The target is an HTH-like domain-containing protein from Sphingomonadales.

Target sequence: MQISQLAKILSERVANAGKGERVTQIHLFGIEFADEIGSAANQVVEASDIDNSYATEVRKGMRLAQFVQRR

Starting minibinder: GEEYYLKDPNGNELKGLILSVDNGKISATYDDPGTSDKVKEAIAAFNAAMSSSSDDDDDDEEDRKFDKALDKLISAAKAENQ

This is the structural model for those sequences.
Amino acid sequence: MQISQLAKILSERVANAGKGERVTQIHLFGIEFADEIGSAANQVVEASDIDNSYATEVRKGMRLAQFVQRR
Amino acid sequence: GEEYYLKDPNGNELKGLILSVDNGKISATYDDPGTSDKVKEAIAAFNAAMSSSSDDDDDDEEDRKFDKALDKLISAAKAENQ
Repeated sequence: MQISQLAKILSERVANAGKGERVTQIHLFGIEFADEIGSAANQVVEASDIDNSYATEVRKGMRLAQFVQRR
Repeated sequence: GEEYYLKDPNGNELKGLILSVDNGKISATYDDPGTSDKVKEAIAAFNAAMSSSSDDDDDDEEDRKFDKALDKLISAAKAENQ
């Protein structure tokens, strides 16, 4: 996937997030798209509607991705 | 919410360790309340790192803190499973 496509998904998930659920949606995005993001987390966040400070939250999700499996 | 189970770096399930998405946050729990203090401490540190955000820390330091907490959790749960 392209960076712009990933950024659109991230922006939409955060925009649609319930009250207090923005950071969780960012973590889940990192889990789901870790392979597609690769090393480009900063670039994806820069292209998105969310603040650049949230890049660290995307990376938290990406690190979890290799250790988690949906039940 | 959703629940995930965790695995070690070799892909082996870490039984008892659950990552849940609930009330707007991702948190770890162990389903045996009689688990060791080492596992309980690792869970608390991981949950604190998951919800931590500080303007005082740079991104590299924040990343390192999270990596350490995650590594501690995986190691403690792996030891408990043995």

All structures and binding changes described here come from computer predictions of each variant's interface, and none has been measured.

## Round 1: F66M

F66M is computed to be unfavorable. Phe66, in the binder's second helix, rests against the target's Lys60, Arg63 and Leu64, and methionine reaches the same residues. Nearby, a hydrogen bond to the target's Thr56 passes from the binder's Asp63 to its Asp59. The contacts do not clearly explain the loss, though a broad, rigid ring may cover this surface better than a flexible chain. Phe66 stays.

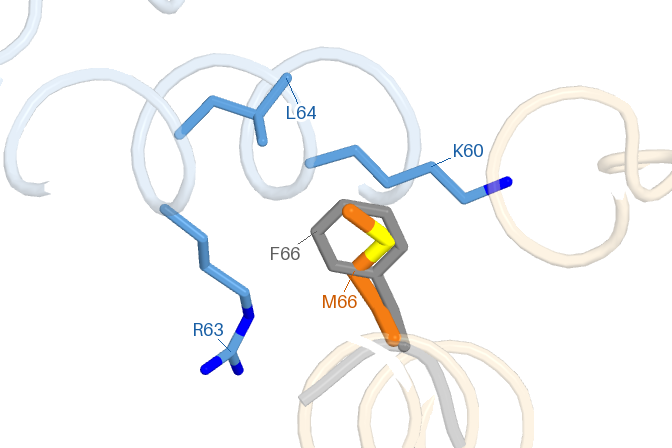
F66M beside the target's Lys60, Arg63 and Leu64, with the old side chain in gray, the new one in orange and target residues in blue. The close-ups each come from a single predicted structure, whose polar contacts are dashed; some don't hold up in repeat predictions, and the text doesn't count them.

## Round 2: D63E

The prediction for D63E is neutral. In the binder's second helix, Asp63 forms a hydrogen bond with the target's Thr56 and a salt bridge with its Arg59. The longer glutamate keeps the bridge and lies along that arginine, but gives up the hydrogen bond, while the binder's Asp59 loses its own bridge to Arg59. Either acid seems able to serve this positive patch, and the parent sequence is unchanged.

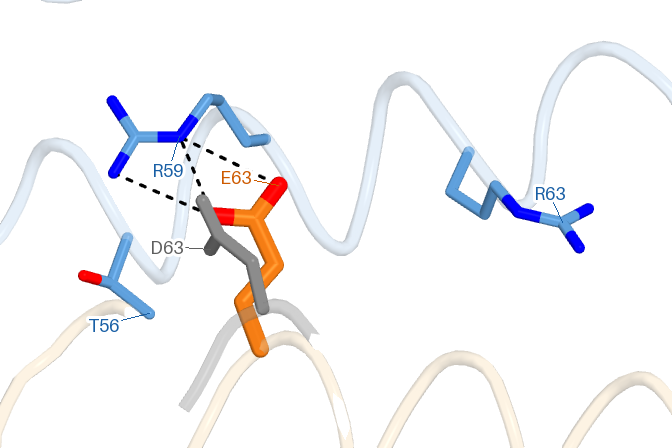
D63E with the target's Thr56, Arg59 and Arg63.

## Round 3: L19W/D59I

Together, L19W/D59I are computed to be unfavorable. On the binder's second strand, Leu19 touches the target's Leu64, and tryptophan extends that contact to Val68. In the second helix, isoleucine removes the salt bridge between the binder's Asp59 and the target's Arg59, leaving only a glancing contact.

The missing charge pair could be the cost, or the bulky tryptophan could fit poorly despite its reach. The two effects cannot be separated, and neither replacement is kept.

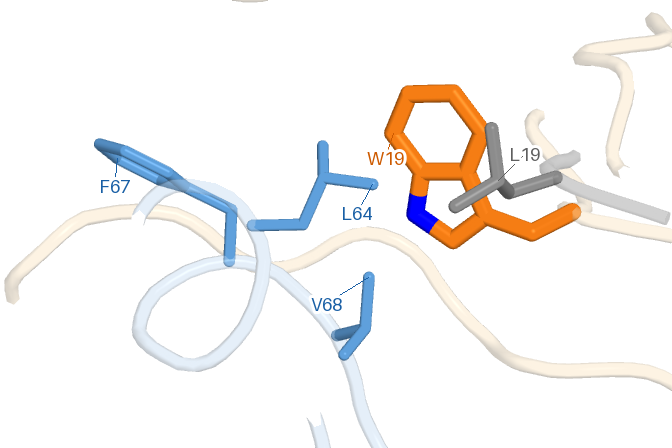
L19W with the target's Leu64, Phe67 and Val68.

## Round 4: Y5V/S54P

Y5V/S54P comes out favorable in the calculation. Binder position 5 lies in the first strand, which pairs with a target strand through backbone hydrogen bonds. Like tyrosine, valine bonds to the backbone of the target's Gln69 and touches Arg71, and it also nestles against Gln69. In a binder loop, Ser54 has no lasting contact with the target, whereas proline meets the target's Tyr54. The binder's Leu6 loosens its contact with the target's Phe67.

Valine's branched side chain suits a strand, and proline can stiffen a loop, so either might be responsible. Both enter the parent sequence.

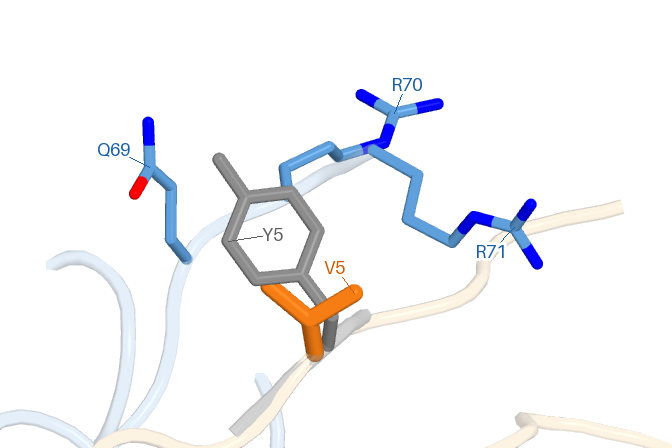
Y5V with the target's Gln69, Arg70 and Arg71.

## Round 5: D59E

With D59E, predicted binding is essentially unchanged. Aspartate and glutamate at this spot in the binder's second helix both form a salt bridge with the target's Arg59. Arginine is long and flexible, which probably lets it meet an acid of either length. The parent sequence keeps Asp59.

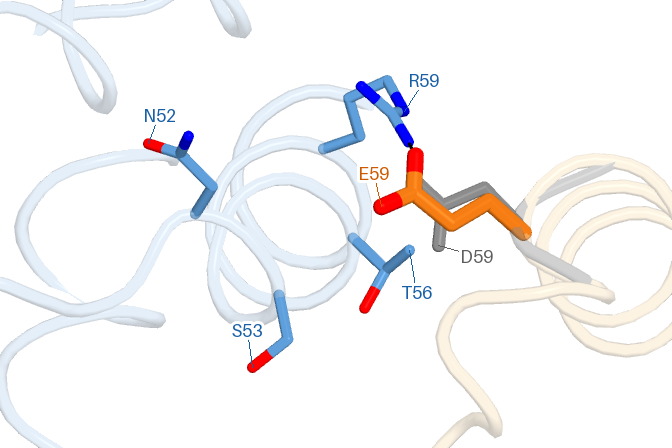
D59E with the target's Asn52, Ser53, Thr56 and Arg59.

## Round 6: Y4F

Y4F is computed to be favorable. In the parent sequence, Tyr4 on the binder's first strand lies against the target's Val68, Gln69 and Arg70. Phenylalanine holds those contacts and also reaches Leu28 and Ile31 on a target helix.

The two side chains differ only by a hydroxyl group, which is costly to bury without a hydrogen-bonding partner. Removing it plausibly lets the ring settle further into this hydrophobic patch. Phe4 is carried forward.

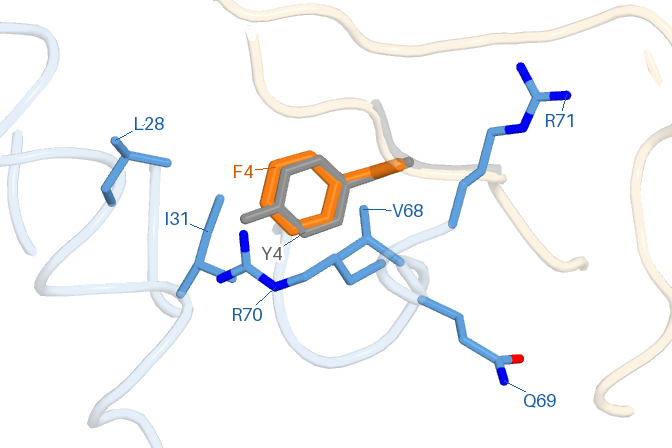
Y4F among the target's Leu28, Ile31, Val68, Gln69, Arg70 and Arg71.

## Round 7: E3Q/A79E

The computed effect of E3Q/A79E is favorable. Glu3, in the binder's first strand, makes a backbone hydrogen bond and a salt bridge with the target's Arg71 and lies against it. Glutamine preserves the backbone bond and the close contact, trading the bridge for a hydrogen bond. Position 79, in the binder's second helix, makes no sustained target contact as alanine or glutamate.

The salt bridge thus appears dispensable, but the gain cannot be assigned to glutamine, since Glu79 might act indirectly through the helix. The parent sequence takes on both replacements.

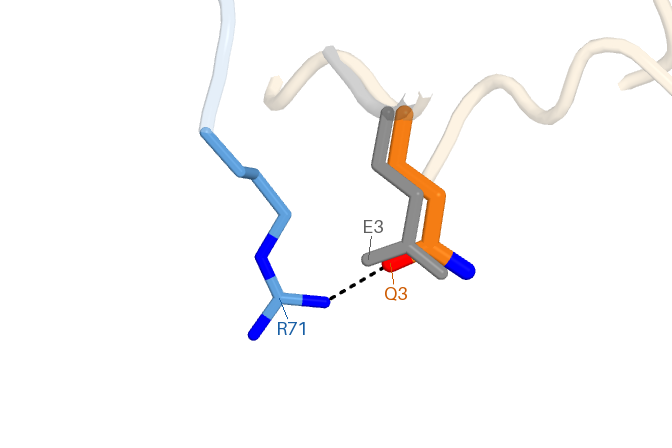
E3Q next to the target's Arg71.

## Round 8: M50I

M50I is computed to be neutral. From the binder's first helix, Met50 touches the target's His27 and Leu64. The shorter, branched isoleucine keeps only His27. That suggests some room for variation in hydrophobic shape here, perhaps because other binder residues also cover the target's Leu64. Met50 remains.

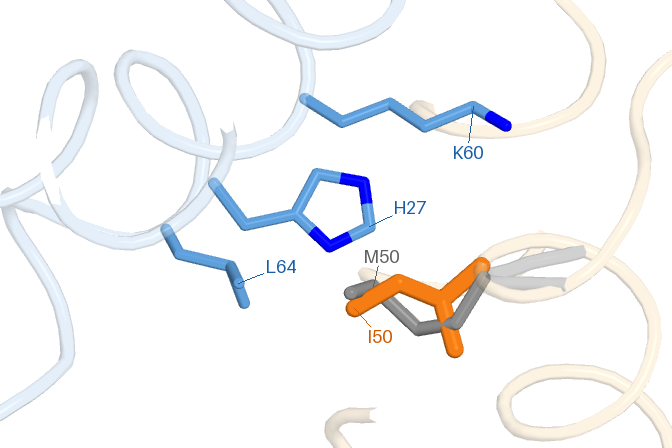
M50I with the target's His27, Lys60 and Leu64.

## Round 9: L6F

For L6F, the calculation is favorable. Leu6, on the binder's first strand, only grazes the target's Phe67 and Val68, while phenylalanine makes firm contact with Val68. The larger ring probably fills space that leucine leaves open.

Other contacts shift too. The binder's Lys25 exchanges a backbone hydrogen bond to the target's Thr24 for a bond to the backbone of the target's Gly20. The binder's Ile26 comes to rest on Thr24, and its Leu19 leaves the target's Leu64. Some of the benefit may lie in this rearrangement. Phe6 joins the parent sequence.

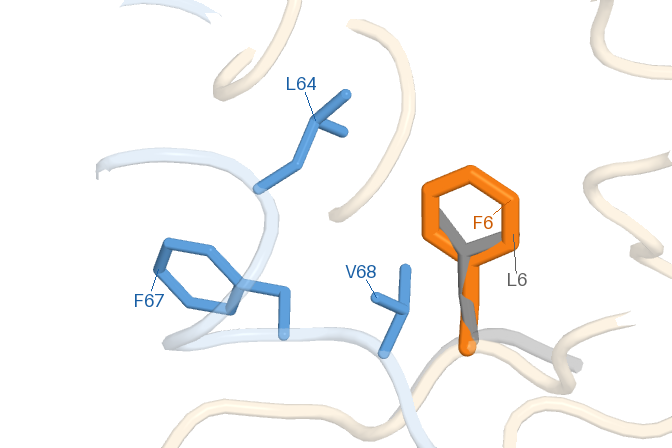
L6F with the target's Leu64, Phe67 and Val68.

## Round 10: D55E

D55E makes no appreciable computed difference. This residue sits in the loop before the binder's second helix, and neither acid engages the target consistently. With the charge conserved and no partner involved, there is little to change. Asp55 is retained.

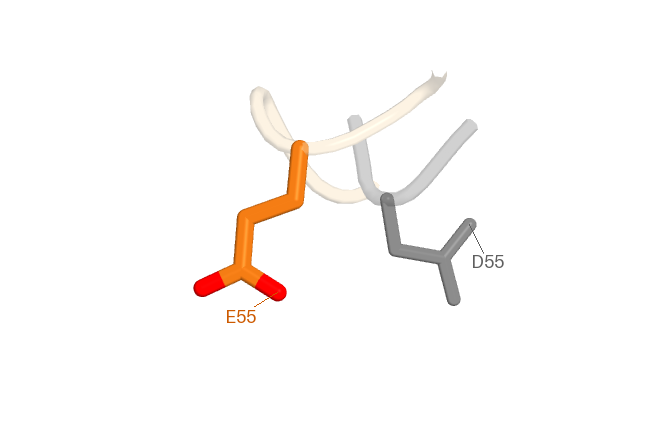
D55E, with no target residue near enough to be drawn.

## Round 11: A45D/S52V

The pair A45D/S52V is predicted to be neutral. Position 45, in the binder's first helix, stays clear of the target with either side chain. In the following loop, Ser52 brushes the target's Glu57 and Lys60, and valine brushes only Glu57. The binder's Lys25 also loses its bond to the target's Gly20 backbone. These contacts appear peripheral, and neither replacement is adopted.

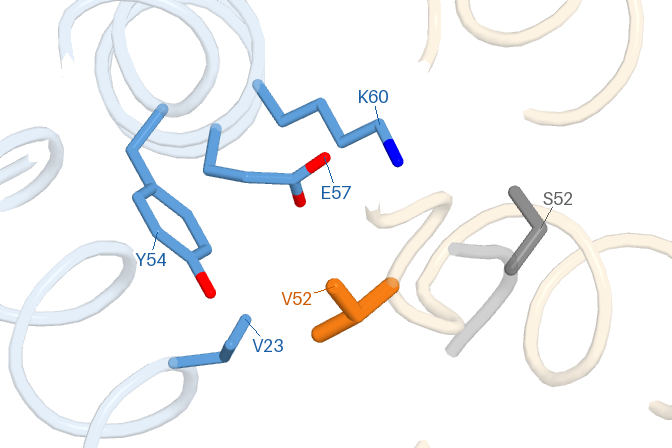
S52V with the target's Val23, Tyr54, Glu57 and Lys60.

## Round 12: F46E/P54I

F46E/P54I is computed to be strongly unfavorable. Phe46, in the binder's first helix, sits against the target's Leu64, which glutamate scarcely reaches. In the binder's loop, Pro54 by now only skims the target's Ser53, Thr56 and Glu57, and isoleucine has no persistent contact. The binder's Met50 also loses its hold on the target's His27 and Leu64.

A likely explanation is that putting a charge in place of an aromatic ring disrupts the hydrophobic cluster around the target's Leu64. Losing the proline may contribute as well, since neither replacement is tested alone. The parent sequence keeps Phe46 and Pro54.

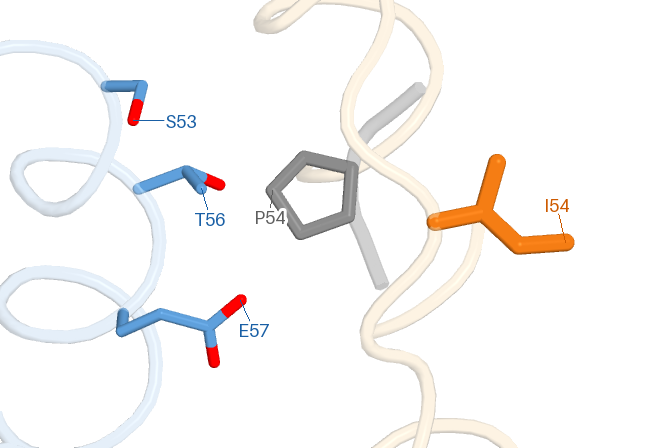
P54I with the target's Ser53, Thr56 and Glu57.

## Round 13: D67N

Computed binding holds about level with D67N. Asp67, in the binder's second helix, lies against the target's Arg63 and forms a salt bridge with it. Asparagine is similar in shape but uncharged, and keeps the contact without the bridge. This charge pair seems to add little, possibly because water competes for it. Asp67 stays in place.

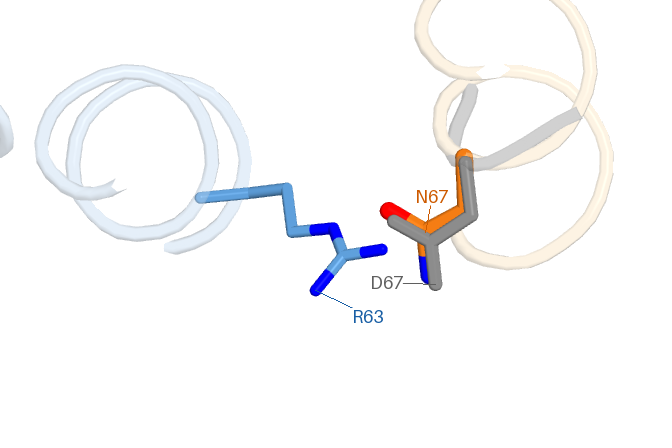
D67N beside the target's Arg63.

## Round 14: N81E

N81E proves unfavorable in the prediction. Position 81 is near the end of the binder's second helix, and neither side chain has a stable contact with the target. Elsewhere, the binder's Lys7 loses a hydrogen bond to the target's Gln69 and gains contact with its Phe67. These changes offer no clear explanation for the result. The parent sequence keeps Asn81.

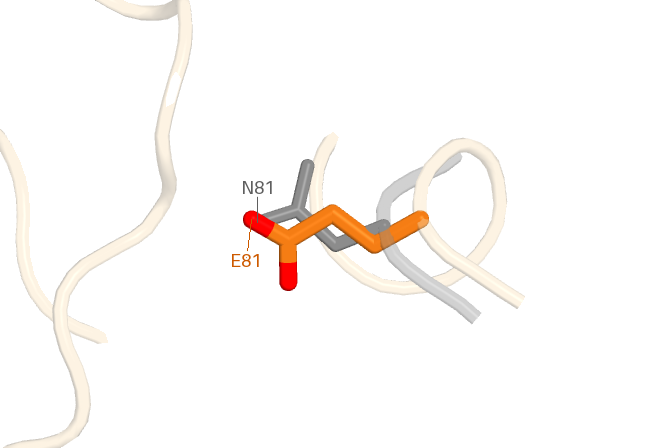
N81E, with no target residue close enough to be shown.

## Round 15: D67N/I74L

D67N/I74L is computed to have little effect. As in round 13, asparagine at binder position 67 touches the target's Arg63 without a salt bridge. Farther along the same helix, leucine meets the target's Phe67 just as Ile74 does. Because D67N alone is neutral, the two hydrophobic isomers look interchangeable at position 74. Neither replacement is carried forward.

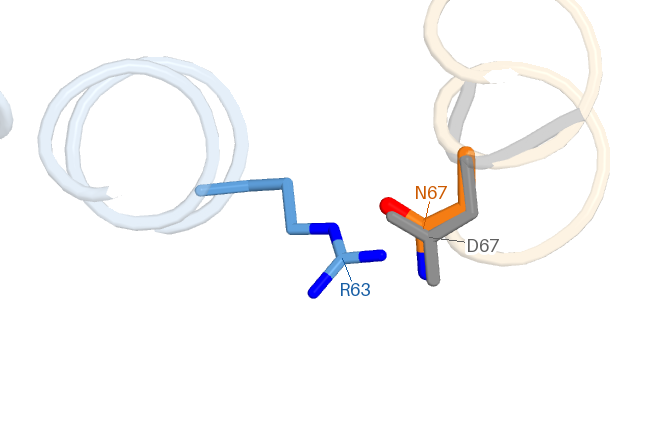
D67N with the target's Arg63, in the D67N/I74L variant.

## Round 16: K7L/D55E

The calculation finds K7L/D55E neutral. Lys7, on the binder's first strand, pairs its backbone with that of the target's Phe67, and also touches and hydrogen-bonds to Gln69. Leucine retains only the backbone bond. Binder residue 55 again stays off the target, while the binder's Glu62 gains contact with the target's Lys60.

With D55E neutral on its own, the lysine's contacts with Gln69 appear optional. That also makes the lost hydrogen bond a doubtful explanation for round 14. The parent sequence stands.

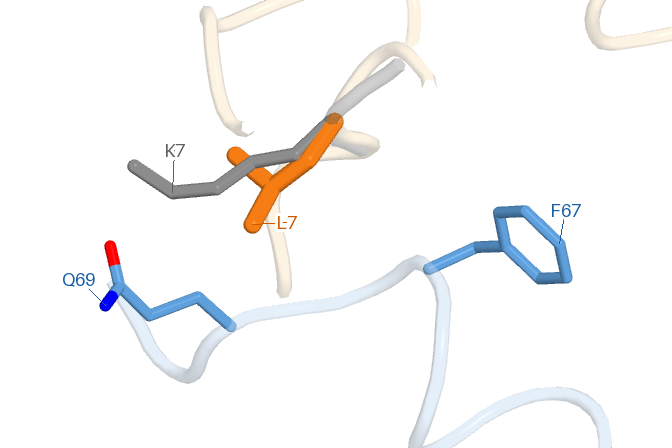
K7L with the target's Phe67 and Gln69.

## The resulting design

The best design is the one reached in round 9, carrying E3Q/Y4F/Y5V/L6F/S54P/A79E. Its predicted binding is far more favorable than that of the starting minibinder, and its interface is modelled with confidence.

Final sequence: GEQFVFKDPNGNELKGLILSVDNGKISATYDDPGTSDKVKEAIAAFNAAMSSSPDDDDDDEEDRKFDKALDKLISAAKEENQ

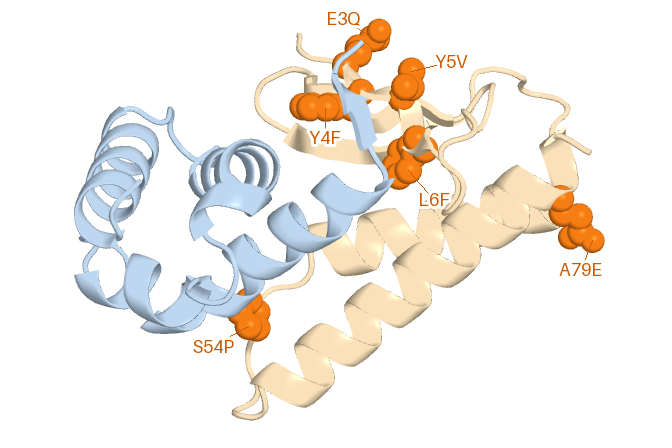
The final complex, with the target in pale blue, the binder in pale orange and side chains that differ from the start as orange spheres.

## What this target wants

The predictions favor a binder strand paired with the target's Phe67 to Arg71, using backbone hydrogen bonds from binder positions 3, 5 and 7. The clearest gains come from phenylalanines between these positions. The binder's Phe4 reaches the target's Leu28, Ile31 and Val68, and its Phe6 rests on Val68. Gln3 and Val5 are compatible with this pairing, though each arrives with a second replacement.

The models also favor hydrophobic cover over the target's Leu64 and Phe67, supplied by the binder's Phe46, Met50, Phe66, Leu70 and Ile74. Positions 50 and 74 tolerate a similar hydrophobic residue, while position 66 does better with phenylalanine than methionine. Facing the target's Arg59, either acid serves at binder positions 59 and 63, whereas the charges at binder positions 3, 7 and 67 appear optional.

The predictions argue against methionine at binder position 66, glutamate at 81, the L19W/D59I combination and, most strongly, F46E/P54I. Overall, they favor keeping the strand pairing, fitting aromatic rings beside it, and leaving the hydrophobic cluster around the target's Leu64 intact.